The target is a GCN5-related N-acetyltransferase from Puniceispirillum.

Target sequence: MPLMSLITLAPAHEAAIADLDASLFERPFTADALASLFASPAFTGYALVDEAGDIMSYILMNQVLDEAEILSLGTARAEQAKGHACQLLNDTCAVLLERGVCRIYLDVAEANRPARALYARCGFVESGRRLGYYGTAPHRQDAIIMSKALKGIR

Starting minibinder: MGKLRPPKDEEDQKNYLKLIKSILKRAHEEIGGKDLSDEEKAKIAKRIVEEEVKKYFKDPELKIGEKRFKGRVLLNISLKDFNFPIIINFR

A model of the two together, with the target as the first chain:
Amino acid sequence: MPLMSLITLAPAHEAAIADLDASLFERPFTADALASLFASPAFTGYALVDEAGDIMSYILMNQVLDEAEILSLGTARAEQAKGHACQLLNDTCAVLLERGVCRIYLDVAEANRPARALYARCGFVESGRRLGYYGTAPHRQDAIIMSKALKGIR
Amino acid sequence: MGKLRPPKDEEDQKNYLKLIKSILKRAHEEIGGKDLSDEEKAKIAKRIVEEEVKKYFKDPELKIGEKRFKGRVLLNISLKDFNFPIIINFR
Repeated sequence: MPLMSLITLAPAHEAAIADLDASLFERPFTADALASLFASPAFTGYALVDEAGDIMSYILMNQVLDEAEILSLGTARAEQAKGHACQLLNDTCAVLLERGVCRIYLDVAEANRPARALYARCGFVESGRRLGYYGTAPHRQDAIIMSKALKGIR
Repeated sequence: MGKLRPPKDEEDQKNYLKLIKSILKRAHEEIGGKDLSDEEKAKIAKRIVEEEVKKYFKDPELKIGEKRFKGRVLLNISLKDFNFPIIINFR
């Protein structure tokens, strides 16, 4: 395998992220939402890239105090099922630990079993539930809060 | 605070993208597939980053923090106006 590196996302990456997000999700971040997100002081994002600099997988987050919330995690379709999501999560956790983050978390729809299985495989655990968080009556779904504790902050 | 880490102005953004591509290309060429220890690969990765940063950013306050892991190294690049991490994988 050639070297794969984690890089910090900068505003210059917005277009590439928008294209990837749109190719992967039913309700992607719009270009305006991404621009607002990258402008936010709480925002941080990383990507796994190949030796040519092409984005294989990306993570978009807010960091507030010692916690980070995952807003989106995507892997390019041609690169799925290769362990990139977990590698990205592990490398992201190493970076966040150096920045004083002690906990990373996300909300995922209860019915989204593939995502829940992925995060569980990457060391996340269920840590809470929000009743009726997704959708509208009569088809609401609960959100499962999944989290991972990072070492080093007491 | 997250935005203070990556470069903000348009010229620095362009140089950042060039810097990243140069680092990745050199890391592939000088480390990829070599029969070297993780320690030696991490030293080469840090040297590559130092050399490439100096080409694209004239910053006498360049500092590079290092944390080594099995098969990879985290380099935290600090410049006067912005900071950014990169992780170079050797495996």

All structures and binding outcomes here are computed predictions, not measurements.

## Position 69

The binder's Phe69, on its first strand, rests against target Ala94. What does leucine in place of Phe69 do?

Prediction: The variant ranks better and becomes the best design so far. Leucine still meets Ala94, and binder Arg72 now nestles against its salt-bridge partner, target Asp91. A smaller aliphatic side chain may fit this helix surface more comfortably than a ring.

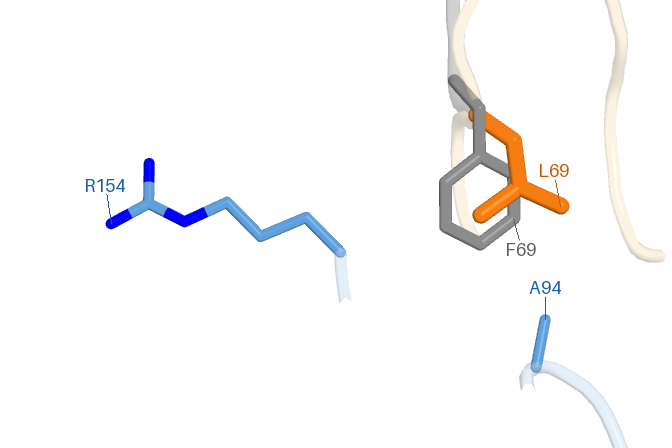
Leucine (orange) in place of Phe69 (gray), with target Ala94 and Arg154 (blue). Here and below, any dashes link polar atoms that lie close in one sampled model; the text counts only contacts that most of the models share.

## Positions 69 and 89

Leu69 touches target Ala94, while Asn89, on the binder's third strand, hydrogen-bonds to the backbone of target Met4. What about methionine in place of Leu69 and histidine in place of Asn89?

Prediction: Predicted affinity rises, and both substitutions are kept. Met69 stays against Ala94. His89 pairs backbones with target Met4, touches Gln87 and hydrogen-bonds to Asp91, while binder Ile31 reaches target Leu3. Histidine's added contacts could explain the gain, but neither substitution is tested alone.

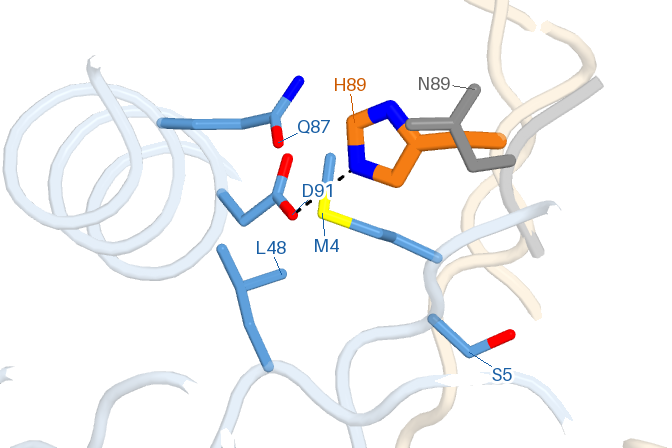
Histidine in place of Asn89, with target Met4, Gln87 and Asp91.

## Positions 4 and 16

Leu4, in the binder's opening loop, touches target Arg99. Tyr16, in its first helix, meets target Ala10 and hydrogen-bonds to the Thr8 backbone. How do tyrosine in place of Leu4 and isoleucine in place of Tyr16 fare?

Prediction: The ranking is about the same, so neither is kept. Tyr4 still meets Arg99, but Ile16 makes no lasting contact, and its helix loses interactions with target Ile7 and Ala12. The contacts don't explain why this costs so little.

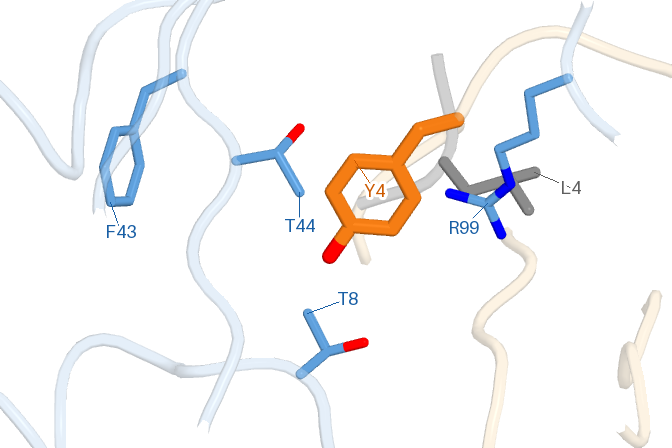
Tyrosine in place of Leu4, with target Thr8, Thr44 and Arg99.

## Positions 3 and 72

Binder Lys3 grazes target Pro41, Ala42, Gln63 and Arg99, and Arg72, on the second strand, forms a salt bridge with target Asp91. What follows from proline in place of Lys3 and alanine in place of Arg72?

Prediction: Predicted binding holds level, and the pair is set aside. Pro3 settles against Ala42 and Gln63, while the salt bridge disappears and binder Leu74 leaves target Glu98. Gains and losses may cancel.

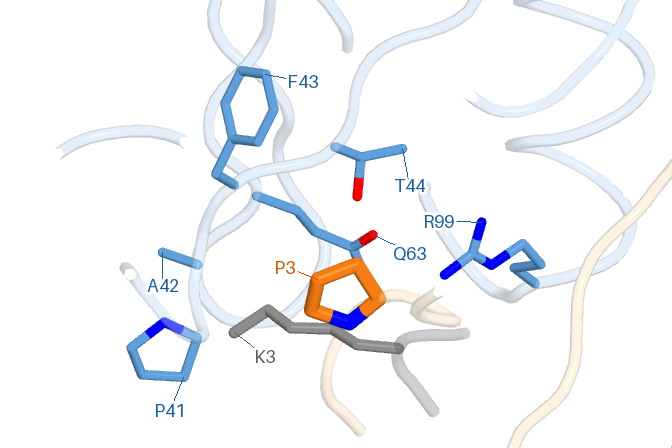
Proline in place of Lys3, with target Ala42 and Gln63.

## Position 24

Leu24, in the binder's first helix, lies against target Val49 and Glu51. Does alanine in place of Leu24 matter?

Prediction: It ranks about level with the best design so far, so leucine stays. Ala24 loses Val49, but binder Lys25 gains a backbone hydrogen bond with Glu51, perhaps compensating.

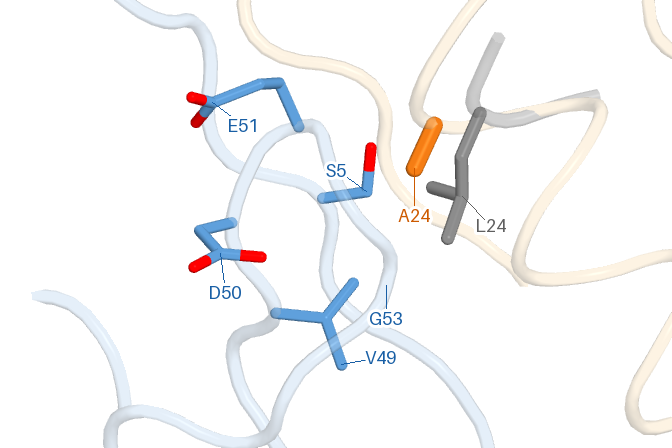
Alanine in place of Leu24, with target Val49 and Glu51.

## Isoleucine at position 5

The binder's loop residue Arg5 has no consistent partner on the target. What happens with isoleucine in place of Arg5?

Prediction: Predicted affinity hardly moves, and arginine remains. The hydrophobic replacement finds no partner either.

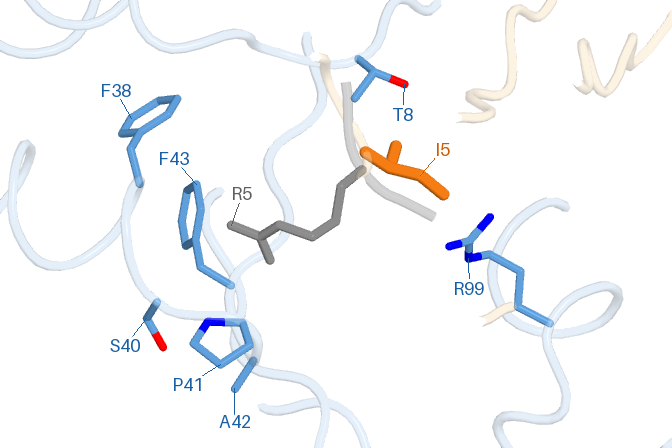
Isoleucine in place of Arg5, with target Pro41, Ala42 and Phe43.

## Position 13

Gln13, in the binder's first helix, touches target Pro11 and hydrogen-bonds to the Ala12 backbone. How does glutamate in place of Gln13 compare?

Prediction: It ranks much the same and is not adopted. The similarly shaped Glu13 keeps the hydrogen bond and lies along target Ala10 to Ala12, though binder Phe84 loses target Thr8.

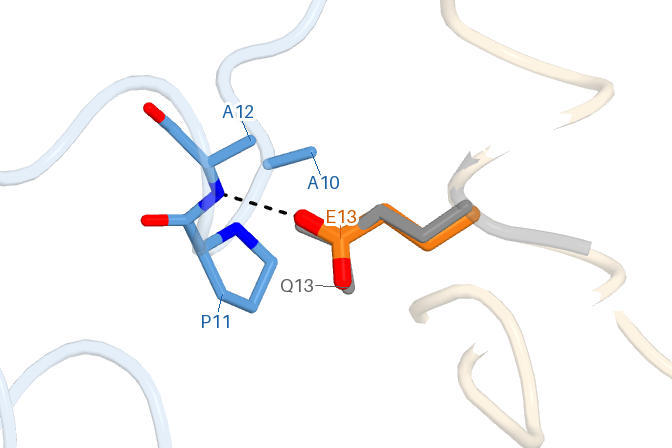
Glutamate in place of Gln13, with target Ala10, Pro11 and Ala12.

## Glutamine at position 5

Binder Arg5 has no regular hold on the target. What about neutral, polar glutamine in place of Arg5?

Prediction: Modelled binding is essentially unchanged, so arginine stays. Gln5 is also unengaged, and new contacts from binder Lys3 and Pro85 to target Arg99 bring no evident benefit.

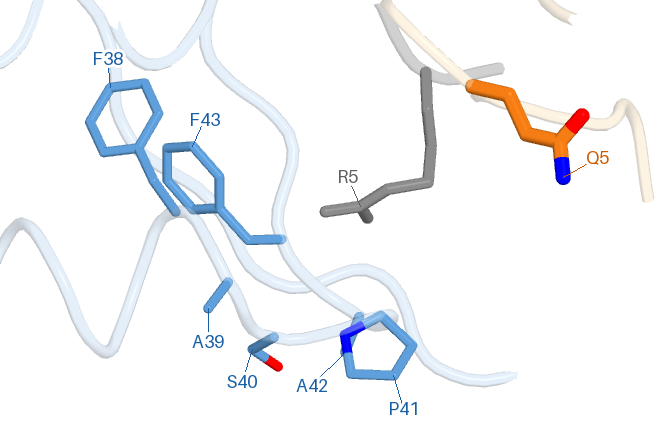
Glutamine in place of Arg5, with the target stretch from Phe38 to Phe43.

## Positions 28 and 88

His28, in the binder's first helix, meets target Pro2 and Glu51. Ile88, on its third strand, only brushes target Met4 and Ser5. What do leucine in place of His28 and alanine in place of Ile88 do?

Prediction: The variant ranks far worse and is dropped. It cannot be placed reliably on the target, so there are no contacts to interpret. Isoleucine favors strands, and Ile88 may brace the one that pairs with the target, but either substitution could be responsible.

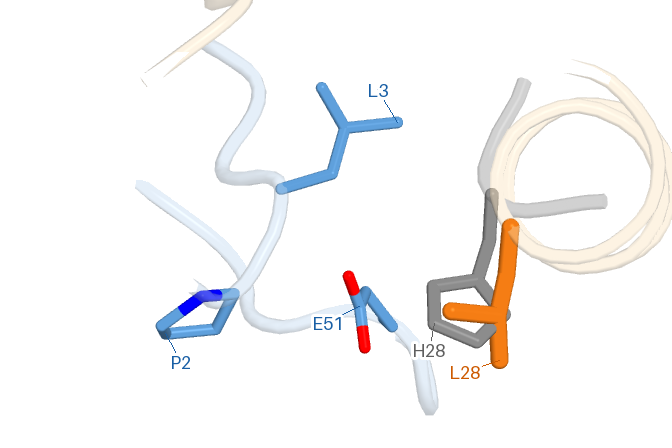
Leucine in place of His28, with target Pro2, Leu3 and Glu51.

## Positions 5 and 28

Binder Arg5 lacks a target partner, while His28 touches target Pro2 and Glu51. What if glutamate in place of Arg5 accompanies leucine in place of His28?

Prediction: The ranking barely shifts, and neither is retained. Leu28 meets target Leu3 and Glu51, while binder Ile31 loses Leu3. Since leucine is tolerated here, removing Ile88 is the likelier cause of the previous large drop.

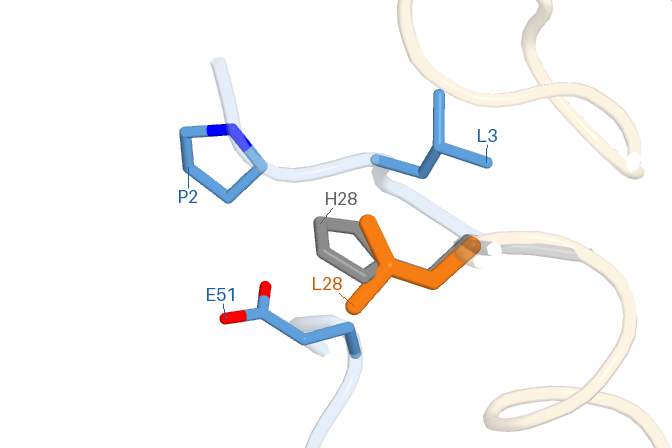
Leucine in place of His28, with target Pro2, Leu3 and Glu51.

## Threonine at position 4

Binder Leu4 leans on target Arg99. What is the effect of threonine in place of Leu4?

Prediction: This variant is predicted to bind more tightly and becomes the best design so far. Thr4 sits against target Thr8, Thr44 and Tyr46, hydrogen-bonding to the last. Binder Lys3 gains hydrogen bonds to target Thr44 and the backbones of Pro41 and Phe43. A small side chain with a hydroxyl seems to let the loop settle into this polar patch.

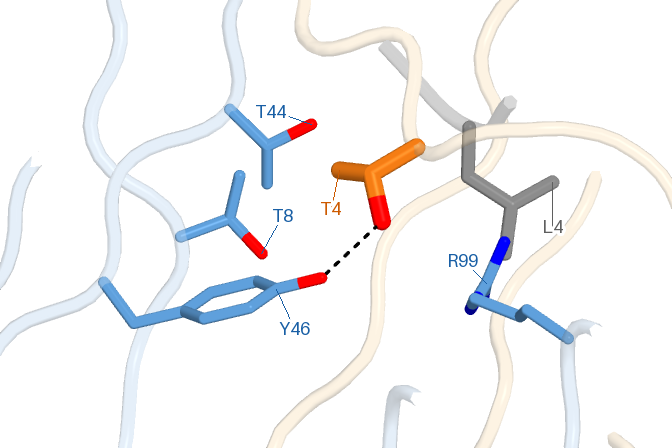
Threonine in place of Leu4, with target Thr8, Thr44, Tyr46 and Arg99.

## Position 83

Asn83, on the binder's third strand, hydrogen-bonds to target Arg99. How does leucine in place of Asn83 fare?

Prediction: Expected affinity stays similar, and asparagine remains. Leucine only skims Arg99, and binder Lys3 loses its bonds to target Phe43 and Thr44. Those bonds appear dispensable here.

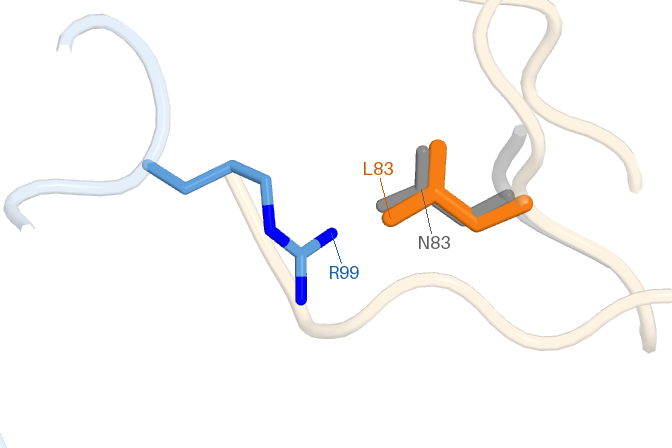
Leucine in place of Asn83, with target Arg99.

## Position 20

Ile20, in the binder's first helix, contacts target Ile7. Does methionine in place of Ile20 change anything?

Prediction: The two rank about equally, so isoleucine stays. Methionine also reaches Ile7, suggesting that either hydrophobic shape serves.

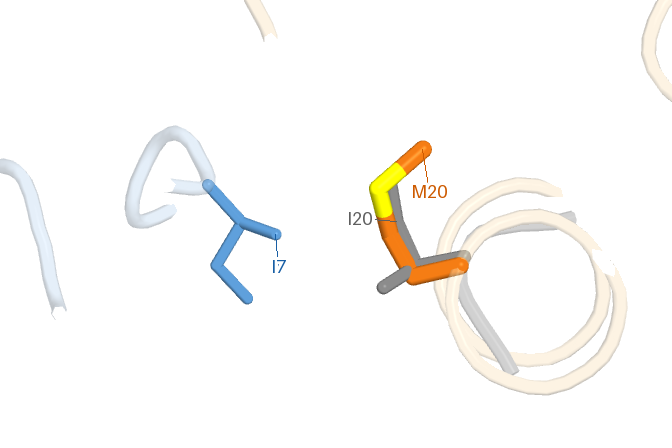
Methionine in place of Ile20, with target Ile7.

## Phenylalanine at position 4

Binder Thr4 touches target Thr8 and Thr44 and hydrogen-bonds to Tyr46. What does phenylalanine in place of Thr4 do?

Prediction: It is predicted to impair binding, so threonine stays. Phe4 keeps only Thr8, and binder Lys3 loses its hold on target Ala42, Phe43 and Thr44. The ring lacks a hydroxyl and is probably too bulky to sit as threonine does.

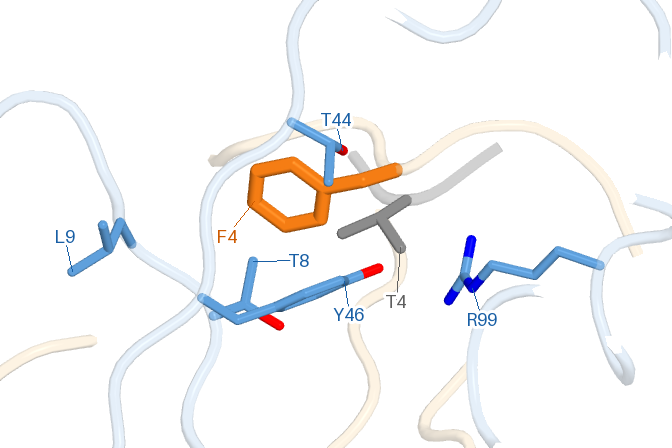
Phenylalanine in place of Thr4, with target Thr8, Thr44 and Tyr46.

## Positions 2 and 28

The backbone of binder Gly2 hydrogen-bonds to target Arg99, and His28 touches target Glu51. What about leucine in place of Gly2 and arginine in place of His28?

Prediction: Predicted binding is little changed, and neither is kept. Leu2 rests against Arg99 as the loop trades contacts, with binder Met1 moving to target Leu65 and Asp66. Arg28 touches Glu51 without forming a salt bridge, despite their opposite charges.

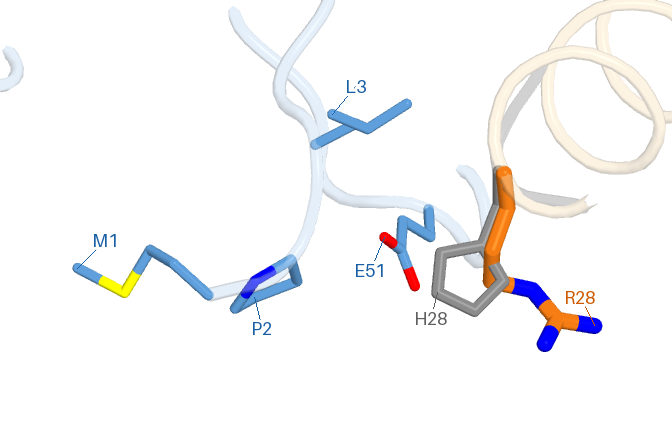
Arginine in place of His28, with target Pro2, Leu3 and Glu51.

## Position 91

Arg91, at the binder's C-terminus, makes only glancing contact with target Leu3. What happens with glycine in place of Arg91?

Prediction: The ranking holds steady, and arginine remains. Glycine also grazes Leu3, so this side chain probably contributes little.

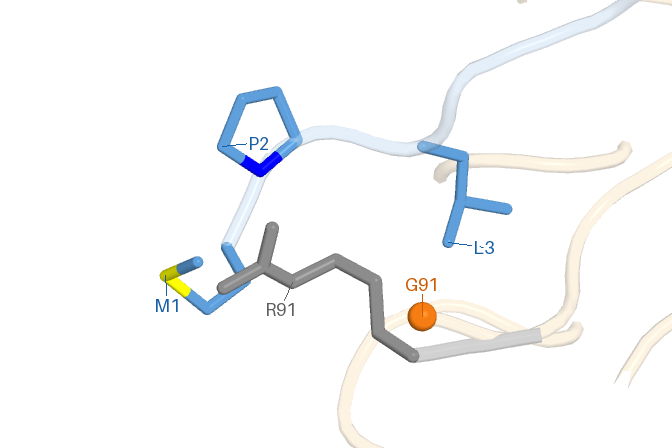
Glycine in place of Arg91, with target Met1, Pro2 and Leu3.

## What the predictions favor

The best design overall carries methionine in place of Phe69, histidine in place of Asn89 and threonine in place of Leu4. It ranks far better than the start.

Final sequence: MGKTRPPKDEEDQKNYLKLIKSILKRAHEEIGGKDLSDEEKAKIAKRIVEEEVKKYFKDPELKIGEKRMKGRVLLNISLKDFNFPIIIHFR

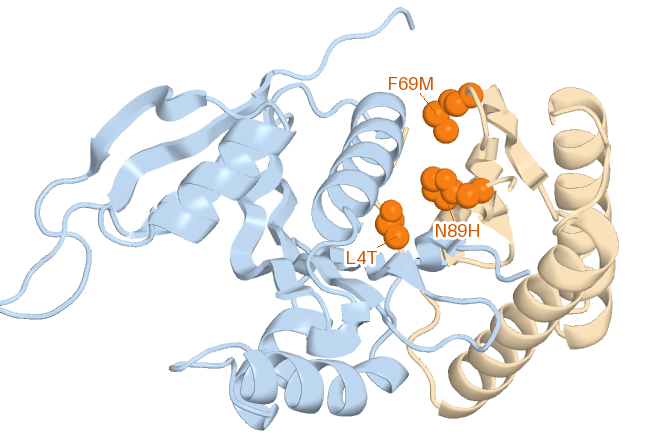
The final complex, with the target pale blue, the binder pale orange and the changed side chains as orange spheres.

The modelled interface centers on the binder's third strand, where Pro85, Ile87 and His89 make backbone hydrogen bonds to target Thr8, Leu6 and Met4. Around it, hydrophobic Ile20, Met69 and Leu74 cover target Ile7, Ala94 and Val95, while binder Lys67 and Arg72 form salt bridges with target Glu98 and Asp91.

The predictions favor an aliphatic side chain at binder position 69 and, alongside methionine there, a histidine at 89 that reaches target Asp91. At position 4 they favor small, polar threonine facing target Tyr46. Binder positions 5, 13, 20, 24, 83 and 91 tolerate the substitutions tried, without benefit. The predictions argue against swapping Thr4 for a bulky hydrophobic residue and, less certainly, against trimming Ile88, even though it scarcely meets the target.